The target is a hydrogenase expression/synthesis HypA family protein from Clostridium.

Target sequence: MHDTYLIDRIWAKVQEVCIENKFEKLTKLVVTVDNNSHVNKENLYDYITKYNNNLVDENIEIVVERQPIDEQTAIIKLLEGDVSDC

Starting minibinder sequence: NEEEEPENSVIILLVIILTPKGVFFSFIVVISKEGVEVEIEAEKGKEEGEKVKEKVLKIGKKEKSRRKIARKAQKVMDELQAAILKILKQQ

A model of the two together, with the target as the first chain:
């Protein structure tokens, strides 16, 4: 029903990129999954907010796109966020 | 009205392809008040901690609209994504 392993890998990579770029807050995330994937906006949001390390709040914009790609494959396409001034 | 861009906002365009074997491809464009930076990672970096990050160039300091830059760059990123997915299918 869920593809929790794929969601965990998406979130782990997103966090890595956010840390490397000193994000204080992640405000938008766009990912692409296969047409039959169990990953959707709602379960990705639930996962990210549950495993949040003070990076997101309830206002994060999450977009999940679907394309004819392989199962268990995901593409991270866009992040938006705010960084510290200093 | 909602086009205002906070000074500290950042837009990151990516082609990061995750497969069951790990990260297949990673190409990252970072758009910030400092300009545009490009980062590339080699595919097999997760197995031995081999990550090759190349920061290629800062371009376009003091751009008026990061969203305009992002929209233009997104077209190139979409083409790159399509090309990499084609290669992935041939594995």
């Amino acid at each position: 029903m869920h593809d929790t392993y794929l969601i965990d890998r998406i979130w782990a990579k997103v966090q890595e990129v956010c840390i490397e770029n000193k994000f204080e807050k992640l405000t938008k995330l766009v990912v692409t999954v296969d047409n039959n994937s169990h990953v959707n906006k709602e379960n990705l949001y639930d996962y990210i907010t549950k495993y949040n390390n003070n990076l997101v709040d309830e206002n994060i914009e999450i977009v999940v796109e679907r394309q004819p790609i392989d199962e268990q494959t995901a593409i991270i396409k866009l992040l938006e966020g705010d960084v510290s001034d200093c | 009205n909602e086009e205002e861009e906070p000074e500290n906002s950042v837009i990151i365009l990516l082609v990061i392809i995750l497969t069951p074997k790990g990260v297949f491809f990673s190409f990252i464009v970072v758009i910030s008040k400092e300009g545009v930076e490009v980062e590339i990672e080699a595919e097999k970096g997760k197995e031995e901690g081999e990550k090759v990050k190349e920061k290629v160039l800062k371009i376009g300091k003091k751009e008026k609209s990061r969203r305009k830059i992002a929209r233009k760059a997104q077209k190139v990123m979409d083409e790159l994504q399509a090309a990499i997915l084609k290669i992935l299918k041939q594995q």

All structures and effects on binding described here are computed predictions, with no experimental measurement behind them.

Round 1 changes binder valine 76 to leucine, and affinity is expected to stay about the same. The position lies in the binder's second helix, where neither side chain keeps contact with the target. The starting design remains the reference, the best design so far, on which each round is built and judged.

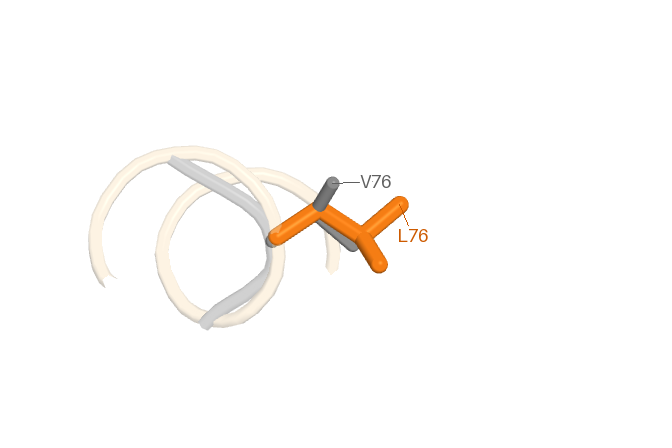
Valine 76 to leucine, with the old side chain gray and the new one orange; target residues, blue in close-ups, are too distant to appear here. The close-ups each come from a single predicted structure, whose polar contacts are dashed; some don't hold up in repeat predictions, and the text doesn't count them.

Round 2 combines leucine 14 to histidine with glutamine 81 to valine, a pair expected to reduce affinity sharply. In the reference, Leu14 of the binder's first strand rests against target Val17, Ile76, Lys77, Leu78 and Leu79. Gln81, in the second helix, hydrogen-bonds to target Gln67 and touches Ile75. The variant cannot be placed reliably on the target. Polar histidine plausibly suits the largely hydrophobic patch poorly, but either substitution could be responsible.

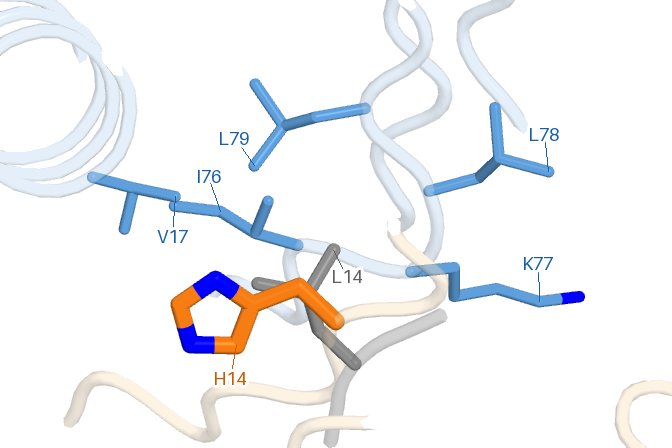
Leucine 14 to histidine, beside target Val17 and Ile76 through Leu79.

In round 3, serine 9 to asparagine is expected to reduce affinity. Ser9, in the first strand, only grazes target Gly81 and Asp82, whereas asparagine hydrogen-bonds to Glu80 and the Gly81 backbone. Farther along, binder Leu13 gains contact with target Leu78, but binder Leu14 parts from Val17 and Leu78. The new polar bonds may come at the cost of more useful packing, and serine stays.

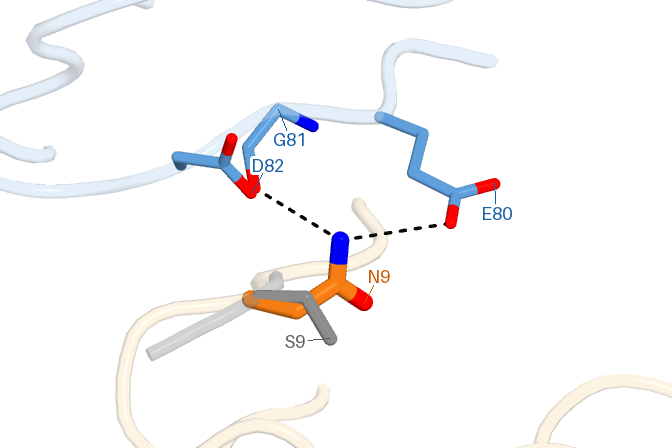
Serine 9 to asparagine, with target Glu80, Gly81 and Asp82.

Round 4 changes isoleucine 17 to valine and leucine 85 to phenylalanine, which together are expected to reduce affinity. Both original residues lean on target Ile75, one from the first strand and the other from the second helix. The shorter valine scarcely reaches it, while phenylalanine keeps target Ile69 but trades Ile75 for Pro68. Poorer coverage of Ile75 is a likely explanation, although the two effects cannot be separated.

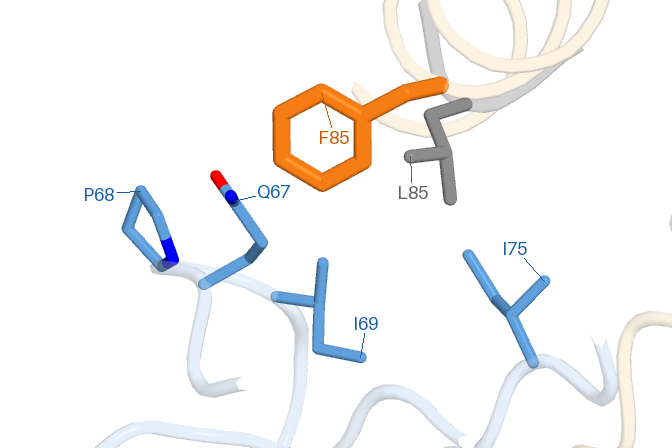
Leucine 85 to phenylalanine, near target Gln67, Pro68, Ile69 and Ile75.

Lysine 33 to glutamate and aspartate 78 to histidine, in round 5, are expected to reduce affinity greatly. Binder Lys33 sits in a loop and only brushes target Asp85, while Asp78 in the second helix forms a salt bridge with target Lys77. No dependable binding arrangement emerges for the variant. Histidine removes the negative charge needed for that bridge, and glutamate may repel Asp85, so either could contribute.

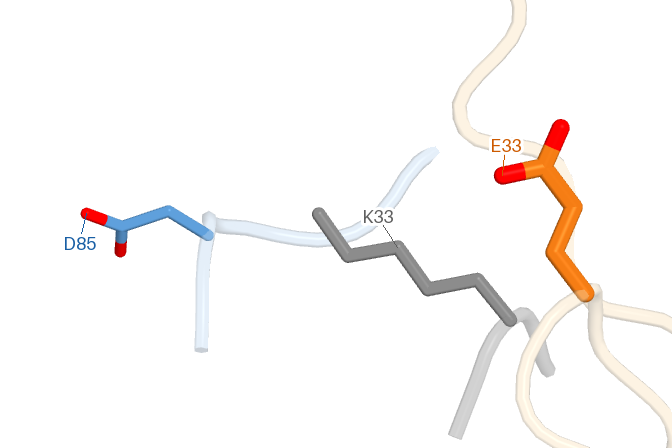
Lysine 33 to glutamate, next to target Asp85.

Round 6 pairs leucine 14 to proline with lysine 46 to isoleucine, and a large reduction in affinity is expected. Proline touches only target Ile76 and Lys77 and, having no amide hydrogen, cannot donate a backbone hydrogen bond. The backbone link that leucine made to Lys77 disappears, and new contacts from binder Ile11 and Leu13 to target Leu78 apparently do not compensate. Position 46, in the first helix, makes no lasting target contact in either form, so proline is the likelier cause, though it is not tested alone.

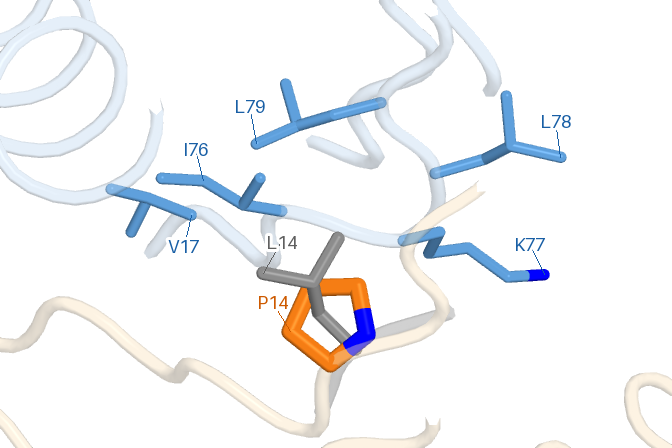
Leucine 14 to proline, with target Val17 and Ile76 through Leu79.

In round 7, serine 9 to histidine is expected to enhance affinity. Where serine hardly reached the target strand, histidine lies against Glu80 and Gly81 and hydrogen-bonds to Glu80, Asp82 and the Gly81 backbone. Its ring offers both a flat surface and polar nitrogens, which seems to suit this acidic site. Unlike asparagine, it also leaves the packing of binder Leu14 intact. This design becomes the reference.

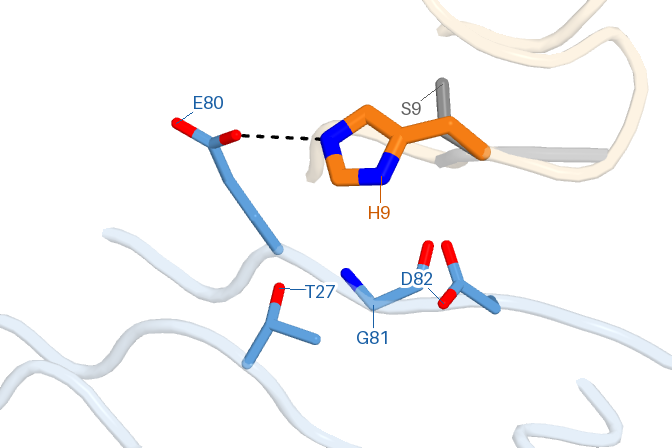
Serine 9 to histidine, among target Thr27, Glu80, Gly81 and Asp82.

Round 8 shortens isoleucine 12 to valine, with little change expected in affinity. This first-strand position keeps its contact with target Phe23 and its backbone hydrogen bond to Leu79, while exchanging packing against Asn21 for packing against Leu79. Both side chains are hydrophobic and beta-branched, which may explain the tolerance. The reference retains isoleucine.

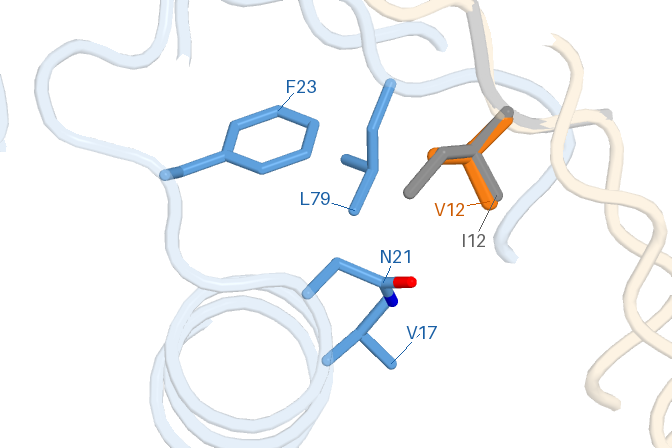
Isoleucine 12 to valine, with target Val17, Asn21, Phe23 and Leu79.

Round 9 introduces asparagine 8 to leucine and leucine 18 to alanine. Together they are expected to reduce affinity markedly. In the reference, the binder's loop residue Asn8 touches target Val83 and hydrogen-bonds to its backbone. Leu18, in the first strand, packs against target Arg9 and Ile10 and pairs with the Ala74 backbone. The variant's position on the target is uncertain. Alanine removes most of a packing side chain and leucine removes a polar amide, so either end of the strand might be loosened.

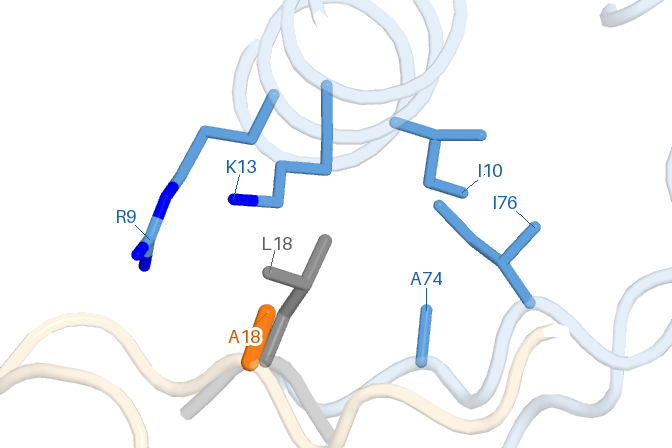
Leucine 18 to alanine, near target Arg9, Ile10, Lys13, Ala74 and Ile76.

Round 10 introduces alanine 82 to lysine and lysine 86 to glutamate, a combination expected to enhance affinity greatly. Neither second-helix position holds a contact with the target before or after. The only interface change is the loss of a salt bridge from binder Glu41 to target Lys13, so the contacts do not explain the gain. Opposite charges four residues apart can stabilize a helix, but that is conjecture here. Both substitutions join His9 in the new reference.

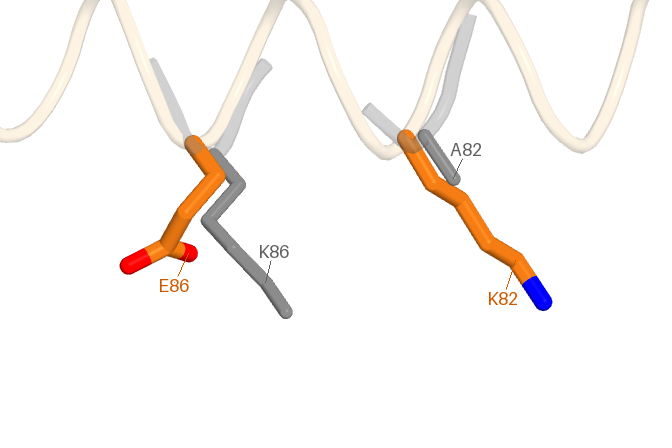
Alanine 82 to lysine and lysine 86 to glutamate, with no target residue near enough to draw.

In round 11, threonine 19 to glutamine and leucine 85 to isoleucine are expected to reduce affinity substantially. Position 19, at the end of the first strand, keeps its backbone hydrogen bond to target Arg9 and adds contact with Thr73. Isoleucine touches target Ile69 and Ile75 just as leucine did. Binder Leu18 and Val23 even gain packing, so the contacts offer no clear reason for the decline.

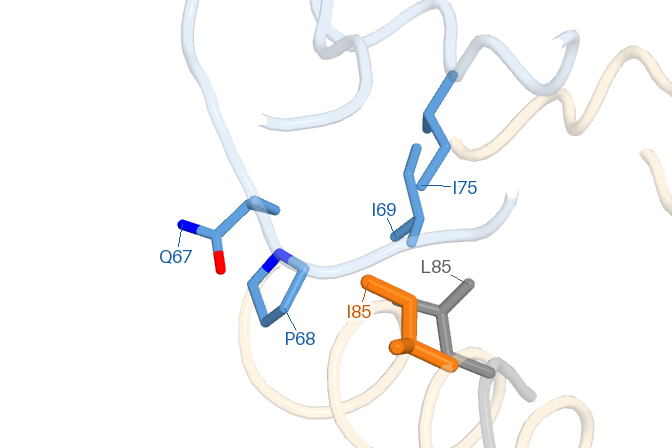
Leucine 85 to isoleucine, beside target Gln67, Pro68, Ile69 and Ile75.

Round 12 changes valine 10 to glutamate, and affinity is expected to fall steeply. In the first strand, Val10 lies against target Phe23 and Val83. Glutamate preserves the Val83 contact and the backbone pairing with Gly81 but loses Phe23. Binder Asn8 also loses a hydrogen bond to Val83, and binder Leu14 separates from target Val17 and Leu78. A charge at this hydrophobic site probably disturbs the fit along the strand.

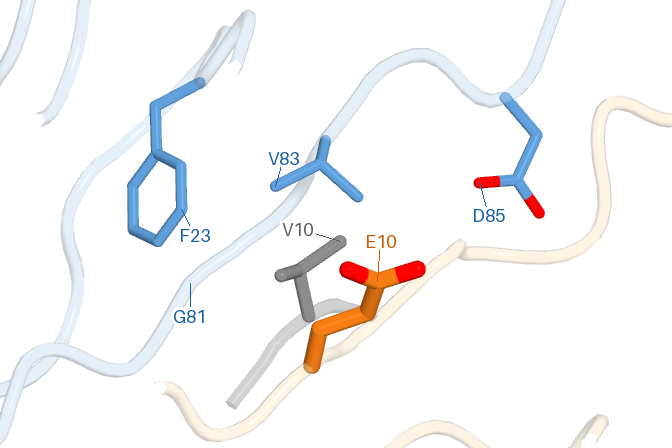
Valine 10 to glutamate, with target Phe23, Gly81, Val83 and Asp85.

Round 13 tests threonine 19 to glutamine alone, which is expected to reduce affinity strongly. The backbone bond to target Arg9 survives, and binder Leu18 gains target Lys13 and Ile76, but binder Ile17 loses Ile75. Since round 11 kept that contact, a reason fitting both rounds is that beta-branched threonine may hold the strand in a better shape. Glutamine is enough to cause a large predicted loss, leaving the effect of isoleucine at position 85 unresolved.

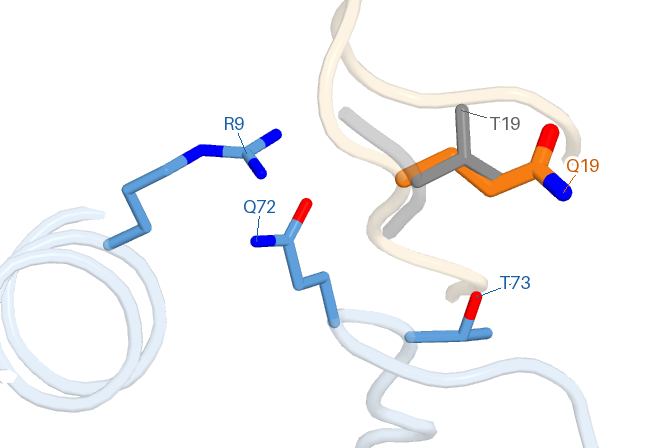
Threonine 19 to glutamine, near target Arg9, Gln72 and Thr73.

Leucine 14 to methionine and glycine 35 to glutamate make up round 14 and are expected to reduce affinity considerably. Methionine keeps all of leucine's partners, and loop position 35 has no persistent target contact either way. Elsewhere, binder Leu13 gains target Leu78, while binder Asn8 stops packing against Val83. These small shifts hardly explain the result. Methionine's flexibility or the loss of a loop glycine could each carry a cost.

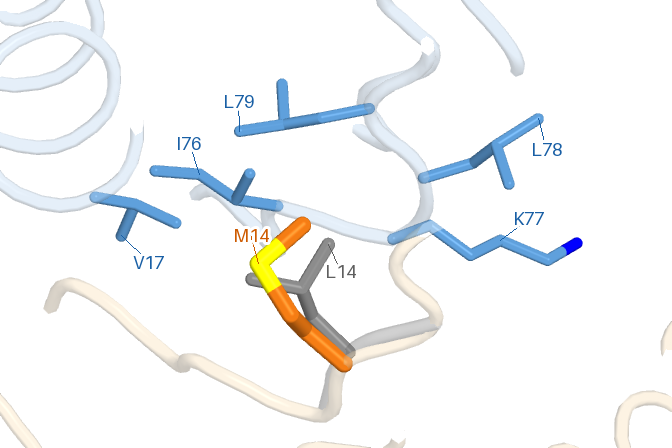
Leucine 14 to methionine, against target Val17 and Ile76 through Leu79.

Round 15 combines isoleucine 11 to leucine with leucine 14 to glutamate, and the expected reduction in affinity is large. First-strand position 11 still touches target Glu80 and adds Leu78. Glutamate keeps the backbone bond to target Lys77 but loses Val17 and Leu78. The salt bridge from binder Arg67 to target Glu80 also disappears, as does the packing of binder Ile17 against Ile75. A carboxylate in the hydrophobic patch is the probable cause, though the pair does not isolate it.

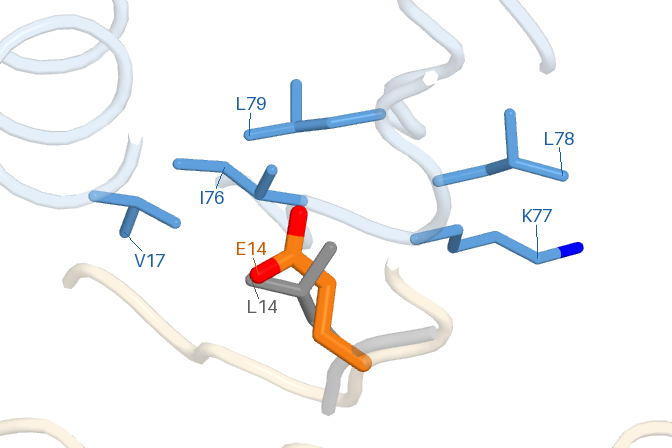
Leucine 14 to glutamate, facing target Val17 and Ile76 through Leu79.

In round 16, valine 56 to isoleucine is expected to leave affinity essentially unchanged. Neither side chain engages the target steadily from this site in the first helix, and the reference keeps valine.

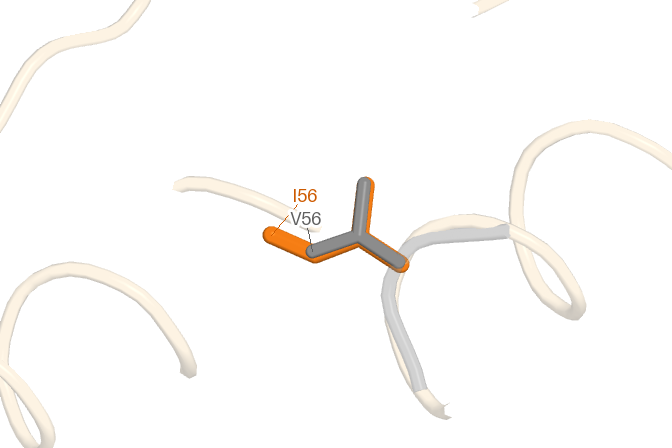
Valine 56 to isoleucine, with no target residue within drawing range.

Round 17 changes histidine 9 to asparagine, which is expected to reduce affinity sharply. Asparagine retains hydrogen bonds to target Glu80 and the Gly81 backbone, but gives up the bond to Asp82 and the packing against Glu80 and Gly81. Together with round 3, this suggests that histidine's reach and shape matter beyond its polarity.

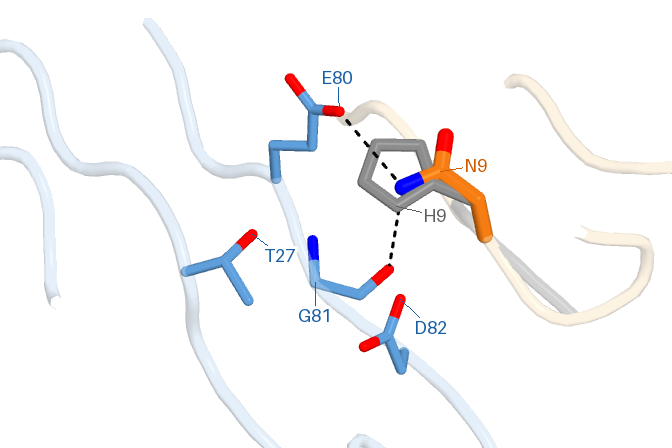
Histidine 9 to asparagine, with target Thr27, Glu80, Gly81 and Asp82.

Round 18 pairs isoleucine 11 to lysine with leucine 85 to tyrosine, and affinity is expected to hold about level. Lysine keeps contact with target Glu80, adds a salt bridge to it and touches Leu78. Tyrosine keeps target Ile69 and hydrogen-bonds to Asp70 but loses Ile75. Meanwhile, binder His9 loses its bond to Asp82 and its packing against Gly81, and binder Asn8 no longer packs against Val83. Gains and losses may cancel, and neither substitution is kept.

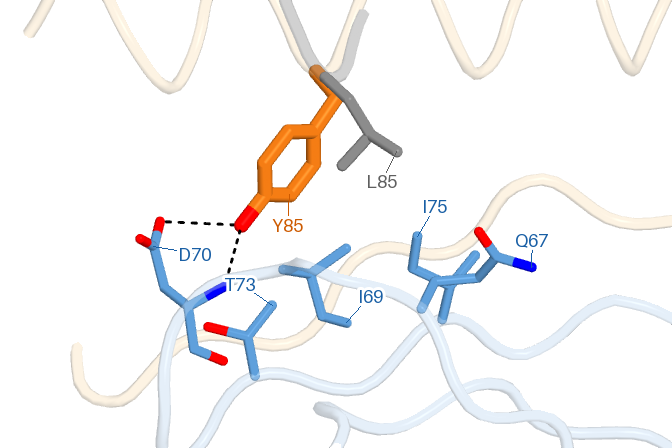
Leucine 85 to tyrosine, among target Gln67, Ile69, Asp70, Thr73 and Ile75.

The best design overall is the reference from round 10, carrying serine 9 to histidine, alanine 82 to lysine and lysine 86 to glutamate. These substitutions are expected to enhance affinity greatly over the start, and the interface is modelled with confidence.

Final minibinder sequence: NEEEEPENHVIILLVIILTPKGVFFSFIVVISKEGVEVEIEAEKGKEEGEKVKEKVLKIGKKEKSRRKIARKAQKVMDELQKAILEILKQQ

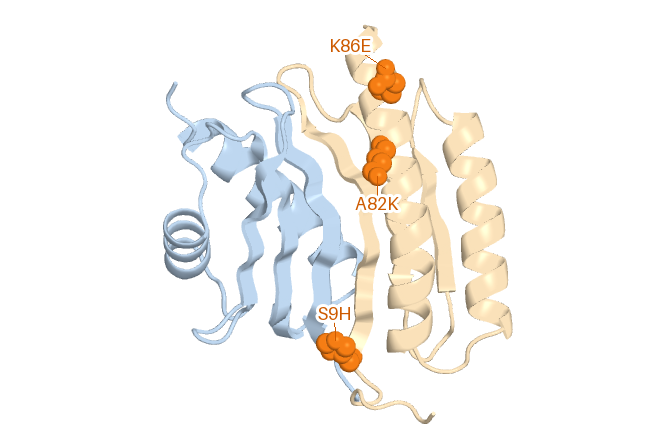
The whole final complex, with the target pale blue, the binder pale orange and the side chains that differ from the start as orange spheres.

For this target, the predictions favor a binder strand that pairs its backbone with target residues from Ala74 to Val83 and presents hydrophobic side chains at alternating positions. Binder Val10 and either isoleucine or valine at 12 cover target Phe23, Leu14 meets the patch around Val17 and Leu78, Ile16 meets Lys13 and Ile76, and Leu18 meets Arg9 and Ile10. Histidine is preferred at binder position 9, facing target Glu80 and Asp82, and threonine at 19. The favored design also covers target Ile75 with Ile17, Gln81 and Leu85, and keeps salt bridges from binder Arg67 to Glu80 and binder Asp78 to Lys77. Binder Lys82 and Glu86 are favored as a pair, despite making no lasting target contact.

The predictions argue against asparagine at binder position 9, glutamate at 10 and glutamine at 19. On the less direct evidence of paired substitutions, they also discourage replacing binder Leu14, Asn8 or Asp78 and shortening Ile17 or Leu18.